# Design review: an antibody Fv against a bacterial thioredoxin-like fold domain-containing protein

Target, a bacterial thioredoxin-like fold domain-containing protein: MKLIQVLGPGCAKCQALLKNAEEAVKQLGMDAHIEKVSDINMITSFGVMMTPALVVDGELKLQGKVATVDEIKRILAS

Starting Fv, with heavy (HC) and light (LC) chains each numbered sequentially: VH: EVQLVQSGAEVKKPGSSVKVSCKASGGTFSRFAISWVRQAPGQGLEWMGGIFTLYGTTNYAQKFQGRVTITADESTSTAYMELSSLRSEDTAVYYCARIGSPFYLAFDSWGQGTLVTVSS VL: NFMLTQPHSVSESPGKTVTISCTRSSGPMFGPLIYWYQQRPGSAPTTVIYRENKRPSGVPDRFSGSIDSSSNSASLTISGLKTEDEADYYCQSTDFSKGTMVFGGGTKLTVL

Predicted complex (target, then binder):
């Protein structure tokens, strides 16, 4: 099971990234757990300087933008 | 390679406070989390809290909330843990530990430990 | 929040294989968040496994990690046991909802 974490304080961009991650997992038919990380100390422990951010299996994949469903699919399929 | 060097052993009376230092050398101090983990005699490891050194942001285990204060001084590459209202059950070895890579969330370096003995 | 449960002790003979379990009390076990530490008597802990099954430089390949989702547990496996492997072993994970790190209770490995 993949662990997918959307990092951010809960802004509109963070919600959009979360929705796009959910859709990407659905389209791939992937066994994954998606969660939101809003604790500022946990966000910073990944070295994140700009939210929203996407972490997959403990690795920071992107920050500071709302990735599209297709971008997330490419990250998850790699 | 980062080394974490802690201050020496301390003997304290109940009700007092202790402040343990943890100096990083041989690497960069900023952009890392420093955690404090204690181990009572014959017991397991217990996470107390941590600090992200760049911003000074802290998290504490609920058990220690209100008694522990973790700080960092970037100019000296030193983190500090202060535990107040000491009791005999606070007798333990106190370790600092670094979370190295933001990608791994693992303790990659540990200090040598500081024995704090609380006795009357 | 969750707890990580380990057996209090395990023992096995030199040259044999031992497995130390680490069971999560609530919510699924995520391999990439599971870390293992070795602590020899009188010494600070050292990392032997990170992110489920990866070894830091200098850790022998006889140390391995795995996840069993059916039992919601992680395992540290040490093959070809040596007397130097006698130590306490701790699993660890992170509770991101609370911003806390969680250790297992530790397992004393005796090599007889």
């Amino acid at each position: 099971m993949k662990l997918i974490q959307v990092l951010g304080p809960g802004c509109a961009k963070c919600q959009a990234l979360l929705k796009n991650a959910e859709e990407a997992v659905k389209q791939l038919g992937m066994d994954a757990h998606i969660e939101k990380v809003s604790d500022i100390n946990m966000i910073t422990s990944f070295g994140v300087m700009m939210t929203p951010a996407l972490v997959v299996d403990g690795e920071l994949k992107l920050q500071g933008k709302v990735a599209t469903v297709d971008e997330i699919k490419r990250i998850l399929a790699s | 390679e980062v080394q974490l060097v802690q201050s020496g052993a301390e003997v304290k009376k109940p009700g007092s406070s202790v402040k343990v230092s943890c100096k990083a050398s041989g690497g960069t101090f900023s952009r890392f989390a420093i955690s404090w983990v204690r181990q009572a005699p014959g017991q397991g490891l217990e996470w107390m809290g941590g600090i992200f050194t760049l911003y000074g942001t802290t998290n504490y285990a609920q058990k220690f909330q209100g008694r522990v204060t973790i700080t960092a001084d970037e100019s000296t590459s030193t983190a500090y843990m202060e535990l107040s209202s000491l009791r005999s059950e606070d007798t333990a070895v106190y370790y600092c530990a670094r979370i190295g890579s933001p990608f791994y969330l693992a303790f990659d370096s540990w200090g040598q430990g500081t024995l704090v003995t609380v006795s009357s | 929040n969750f707890m990580l449960t380990q057996p209090h002790s395990v023992s096995e003979s030199p040259g044999k294989t031992v497995t130390i379990s680490c069971t999560r009390s609530s919510g699924p076990m995520f391999g990439p968040l599971i870390y293992w530490y070795q602590q020899r008597p009188g010494s600070a802990p050292t990392t032997v496994i990170y992110r489920e099954n990866k070894r830091p430089s200098g850790v022998p390949d006889r140390f391995s990690g795995s996840i069993d989702s059916s039992s919601n547990s992680a395992s540290l496996t040490i093959s070809g046991l040596k007397t130097e492997d006698e130590a306490d072993y701790y699993c660890q994970s992170t509770d991101f909802s609370k911003g806390t790190m969680v250790f297992g209770g530790g397992t004393k490995l005796t090599v007889l």

All structures and binding outcomes described here come from computation, not measurement.

## The HC loops and the target helix

Step 1 makes the change HC P102F in the starting design, which is the first template, and computed binding stays about level. The proline lies against target F46 and G47, at the end of a helix, whereas the phenylalanine finds no lasting partner. The proline's contacts therefore seem to contribute little. The template is unchanged.

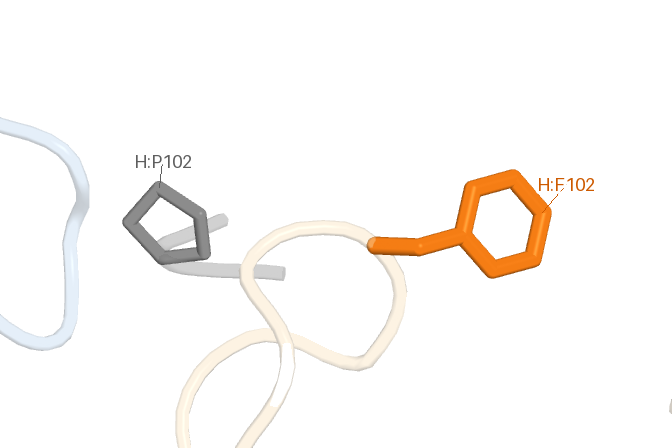
HC P102F, with the old binder laid onto the new pose, the old side chain gray and the new one orange; target residues, blue in close-ups, are too distant to be drawn here. In every panel, a dashed line is a polar contact in that particular model; the discussion ignores those that don't recur across predictions.

Step 2 combines HC F52L, Y55L, T57S and P102G, with no appreciable predicted effect. HC L52 still meets target T44, and HC S57 hydrogen-bonds to target N41. HC L55 gives up target T44 and only grazes I40, the glycine has no stable partner, and HC T58 and N59 lose their hydrogen bonds to target N41. These smaller side chains appear tolerated as a group, but none is carried forward.

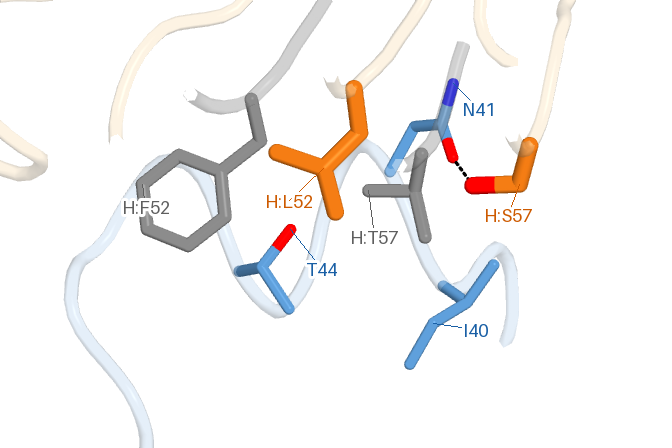
HC T57S and F52L, shown with target I40, N41 and T44.

Step 3 pairs HC T57S with HC L105F, and computed binding goes up. Serine keeps the hydrogen bond that threonine makes to target N41, although the backbone bond between HC T58 and that residue disappears. Where the leucine reaches only target F46, the phenylalanine covers M42, S45 and F46. A broad ring against this largely nonpolar side of the helix is a plausible cause, though neither change is tested alone. Both enter the template.

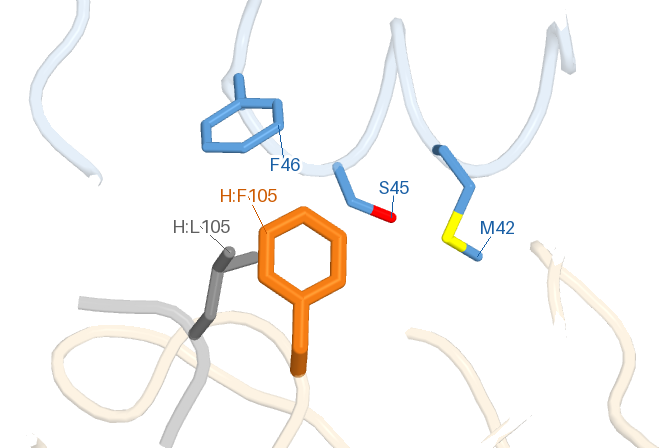
HC L105F beside target M42, S45 and F46.

## The two flanks: CDR-L1 and CDR-H2

In step 4, HC S57R, HC N59T and LC F30L bring a large predicted loss. In the template, HC S57 and N59 hydrogen-bond to target N41, HC N59 also bonds to target D39, and LC F30 rests on target M1, L3 and H33. The variant cannot be placed reliably on the target, so its contacts are unknown. Disturbing polar and nonpolar contacts together may be too much, and the changes are dropped.

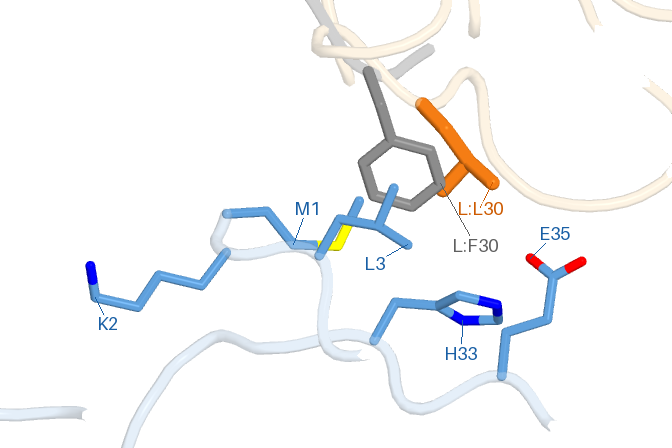
LC F30L with target M1, K2, L3, H33 and E35.

Step 5 tries HC F52L with LC F30M and L33G, and computed binding goes down. Beforehand, HC F52 sits against target N41 and M42, while both LC residues touch target L3. The new pose is too uncertain to interpret. Glycine leaves no side chain to cover target L3, which could matter, but its effect cannot be separated from the removal of the rings. The template stands.

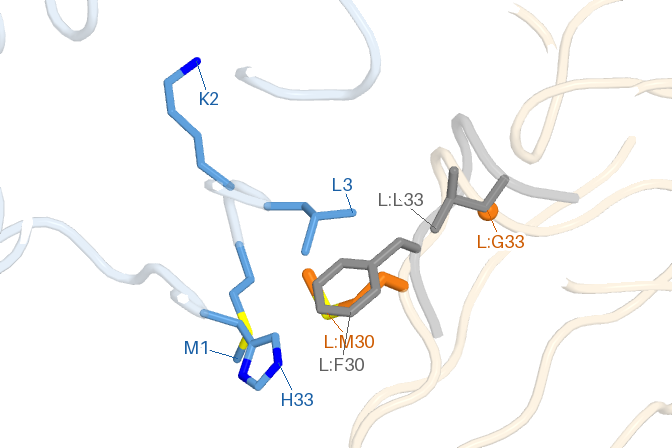
LC F30M and L33G with target M1, K2, L3 and H33.

Step 6 introduces HC I99T, LC P28Y and LC T100A, for a predicted gain. The LC proline touches target M1 and H33, and the tyrosine only M1. The other positions have no persistent contact before or after. Elsewhere, HC F52 moves from target N41 and M42 to T44, and HC S57 adds a backbone hydrogen bond with target N41. The contacts offer no clear explanation, and the effect may be indirect. All three changes are kept.

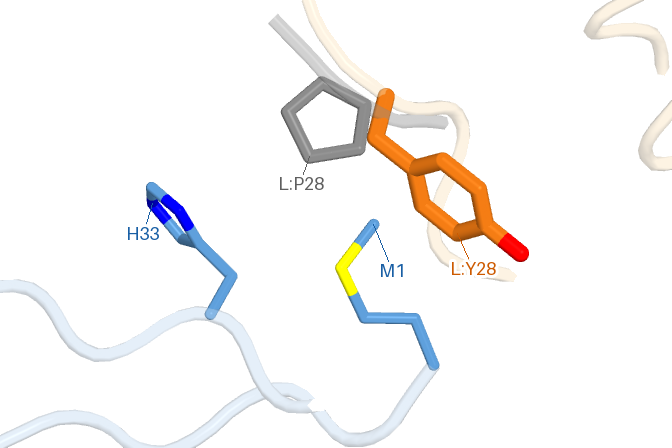
LC P28Y beside target M1 and H33.

With HC F52L and LC K98A in step 7, computed binding goes down sharply. HC position 52 meets target T44 with either side chain, and LC position 98 engages the target in neither design. The visible difference is that HC Y55 leaves target T44. The HC F52 ring may help position that neighbor, but F52L is also part of the neutral step 2, so its cost may depend on context, or the lysine may matter indirectly. Neither change is retained.

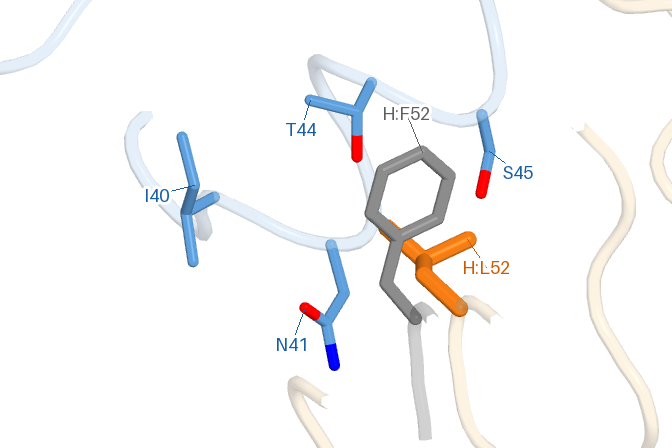
HC F52L with target I40, N41, T44 and S45.

## The surface around target F46

Step 8 makes a single change, LC L33F, and yields a predicted gain. Leucine contacts only target L3. Phenylalanine keeps that contact and extends to target Q5, F46 and G58. The larger, flat side chain appears to bridge the target's first strand, the end of the helix and a nearby loop, burying surface that leucine cannot reach. Here the credit belongs to one change, and LC F33 joins the template.

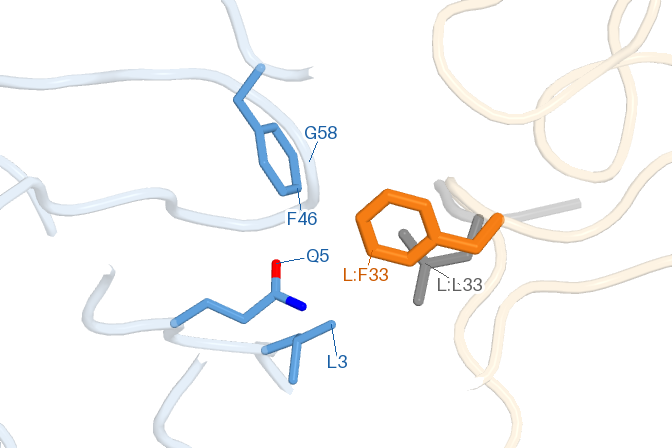
LC L33F among target L3, Q5, F46 and G58.

Step 9 combines HC F52L, HC Y104M and LC G99S, and the predicted loss is large. HC L52 touches target N41 as well as T44, and LC S99 sits more closely against target D39 and M42 than the glycine does. However, HC M104 only brushes target S45, on which the tyrosine rests. LC F30 also loses target H33, and LC F33 loses target Q5. The added contacts apparently fail to offset this loosening, and the template is unchanged.

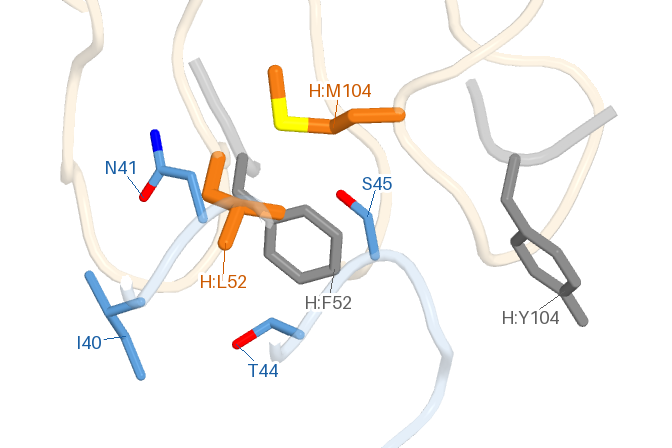
HC F52L and Y104M with target I40, N41, T44 and S45.

Step 10 pairs HC P102G with HC Y104M, and computed binding goes down by a wide margin. HC position 102 has no stable target partner in either design, while HC position 104 trades target S45 for F46. That exchange hardly explains the size of the loss. Replacing proline with glycine may leave CDR-H3 more flexible with no new bond in return, although step 2 tolerates it in another setting. The pair is set aside.

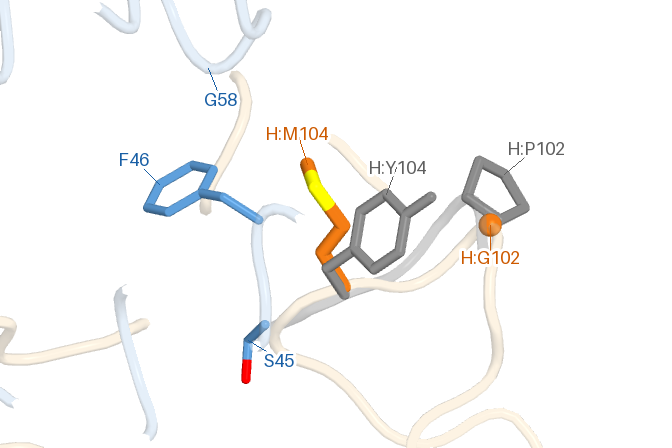
HC Y104M and P102G with target S45, F46 and G58.

In step 11, HC S101I, Y104M and A106L together produce a predicted gain. The isoleucine reaches target G47, where the serine has no lasting contact, and the methionine now lies across both target S45 and F46. HC position 106 stays out of steady contact. Since Y104M also appears in two large losses, its value probably depends on its neighbors, which here may seat the flexible side chain more snugly. The template takes all three.

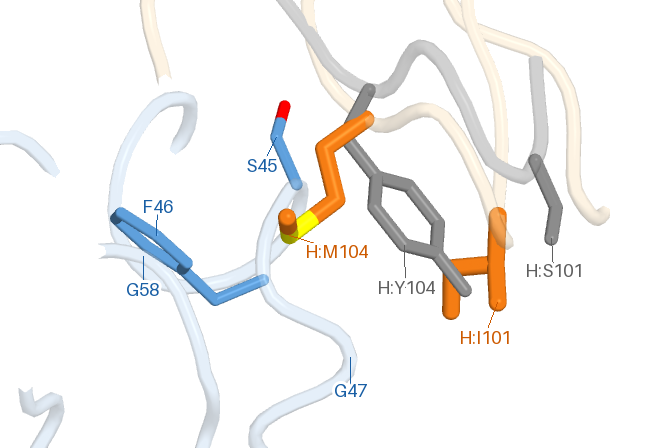
HC Y104M and S101I with target S45, F46, G47 and G58.

## Along the helix, from target I40 to S45

Step 12 makes HC P102G together with LC Y28M, T94V and M101Y, and computed binding goes up. Unlike the proline, HC G102 forms main-chain hydrogen bonds with the backbone of target T44 and S45. Glycine has an amide hydrogen and a conformational freedom that proline lacks, which the altered CDR-H3 may now be able to use.

LC V94 and Y101 turn glancing contacts with target M42 into closer ones, as suits a nonpolar methionine. LC M28 keeps target M1 but not H33, and LC F30 leaves both. Meanwhile HC F52, Y55 and I101 pick up target N41, I40 and T44, respectively. The interface thus leans further toward the helix. All four changes are carried forward, with none isolated as the cause.

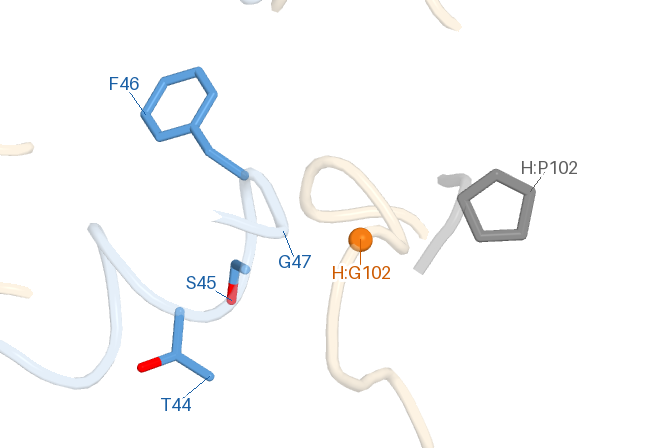
HC P102G, with the old binder laid onto the new pose, near target T44, S45, F46 and G47.

Step 13 tests HC S57Y alone, and the result is a predicted loss. The tyrosine keeps the backbone hydrogen bond with target N41 and gains contact with I40, but the serine's other bond to N41 is gone. HC Y55 also loses target I40 and T44, and HC I101 loses target T44. A small hydroxyl side chain seems to suit this spot because it can bond without crowding its neighbors. Serine stays.

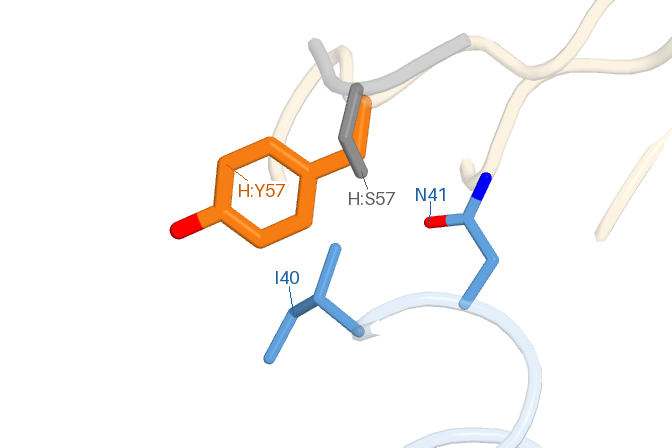
HC S57Y beside target I40 and N41.

## The target's strands and the adjoining helix face

Step 14 makes the reversion LC F33L, and computed binding goes down steeply. The leucine holds on to target L3 but gives up Q5, F46 and G58. The pose also shifts: CDR-H2 loses contacts with target I40 and N41 and finds new ones at G47 and M49. Together with step 8, this suggests that the ring helps set the position of the whole Fv. The template keeps phenylalanine.

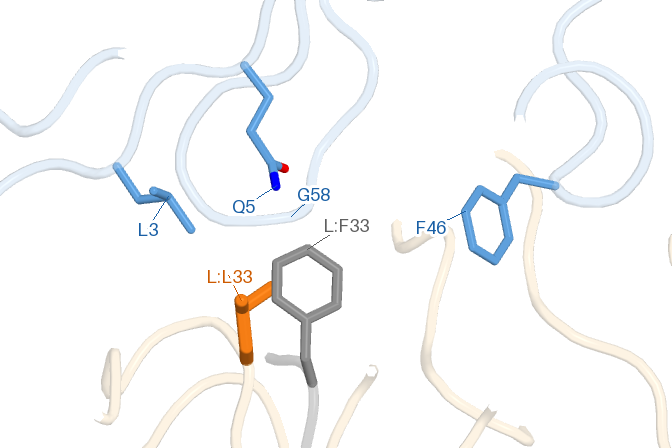
LC F33L with target L3, Q5, F46 and G58.

Step 15 brings together HC G102L, LC F30L and LC F96Q, with a large predicted loss. No dependable pose emerges, so only the template's contacts can guide interpretation. There, HC G102 bonds to the backbone of target T44 and S45, LC F30 touches target L3, and LC F96 covers target V37, M42 and F46. Polar glutamine is probably a poor match for that hydrophobic patch, and leucine may hinder the close approach of CDR-H3. All three are discarded.

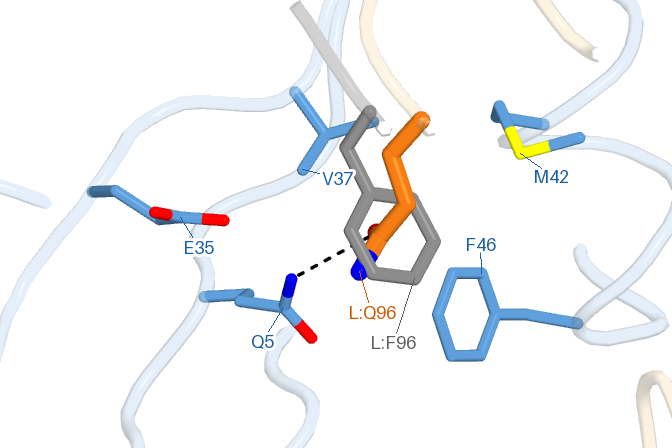
LC F96Q with target Q5, E35, V37, M42 and F46.

With HC S57E, HC F105V and LC F30L in step 16, computed binding goes down. The glutamate only skims target I40 and N41, without the serine's hydrogen bonds, and its charge may be unwelcome near target D39. The valine keeps none of the ring's contacts with target M42, S45 and F46, although HC F103 moves onto the latter two and may partly compensate. LC L30 still meets target L3, so the visible damage is on the HC side. The template stands.

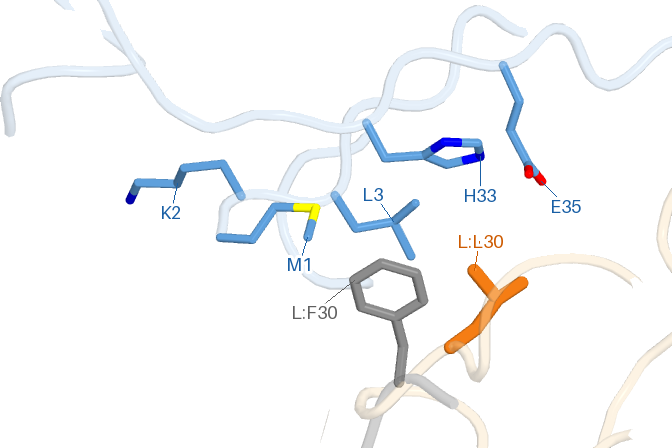
LC F30L shown with target M1, K2, L3, H33 and E35.

Step 17 combines HC F103M and F105T with LC F30W and G99I, and gives a large predicted loss. The tryptophan spreads from target L3 to M1, K2 and H33, and the isoleucine settles against target D39 and M42. Yet HC T105 loses the ring's hold on the helix, HC M103 lacks the main-chain bond to target S45, and HC G102 loses its bond to target T44. Extra contact at the edge apparently cannot replace these central interactions. None of the changes is adopted.

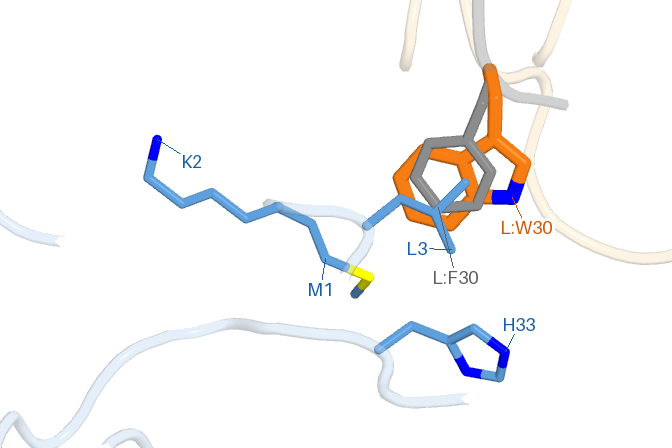
LC F30W with target M1, K2, L3 and H33.

## The whole interface

The best design is the template left by step 12, which carries the changes from steps 3, 6, 8, 11 and 12. It shows a large predicted gain over the start, and its interface is modelled with confidence.

Final Fv: VH: EVQLVQSGAEVKKPGSSVKVSCKASGGTFSRFAISWVRQAPGQGLEWMGGIFTLYGSTNYAQKFQGRVTITADESTSTAYMELSSLRSEDTAVYYCARTGIGFMFLFDSWGQGTLVTVSS VL: NFMLTQPHSVSESPGKTVTISCTRSSGMMFGPFIYWYQQRPGSAPTTVIYRENKRPSGVPDRFSGSIDSSSNSASLTISGLKTEDEADYYCQSVDFSKGAYVFGGGTKLTVL

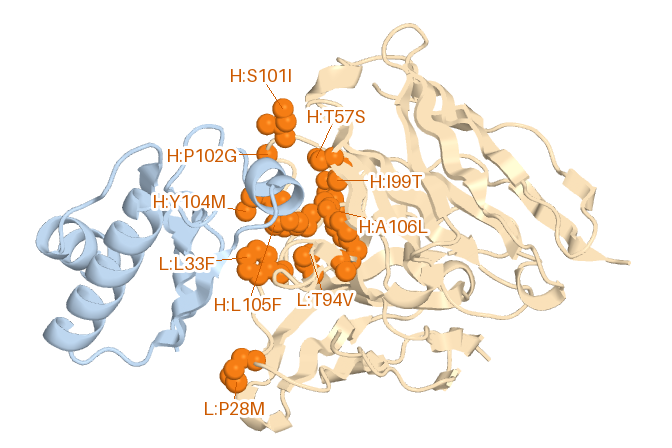
The final complex, with the target pale blue, the binder pale orange and the side chains that differ from the start as orange spheres.

The predictions favor aromatic cover over the hydrophobic surface formed by target L3, V37, M42 and F46. Phenylalanine at LC 33 has the clearest support, since it is tested alone in both directions. HC F105 and LC F96 complete the cluster, with LC V94 and Y101 against target M42, though the evidence for these comes from combined changes.

At the end of the helix, the predictions favor a CDR-H3 whose backbone can bond to target T44 and S45, with glycine at HC 102 among the nonpolar HC I101, F103 and M104. These residues are best kept with their surroundings, including HC L106, because the glycine and methionine introduced as a bare pair give a large predicted loss. Near target D39 and N41, the favored residues are small hydrogen-bonding ones, HC S57 and N59, next to the rings of HC F52 and Y55.

The predictions argue against bulk at HC 57 and a smaller side chain at LC 33. With less certainty, they also disfavor charge at HC 57, small residues at HC 105 and a polar residue at LC 96. No variant that replaces HC F52 or LC F30 raises computed binding, so both rings are worth keeping, and added contact at the rim should not come at the expense of the helix.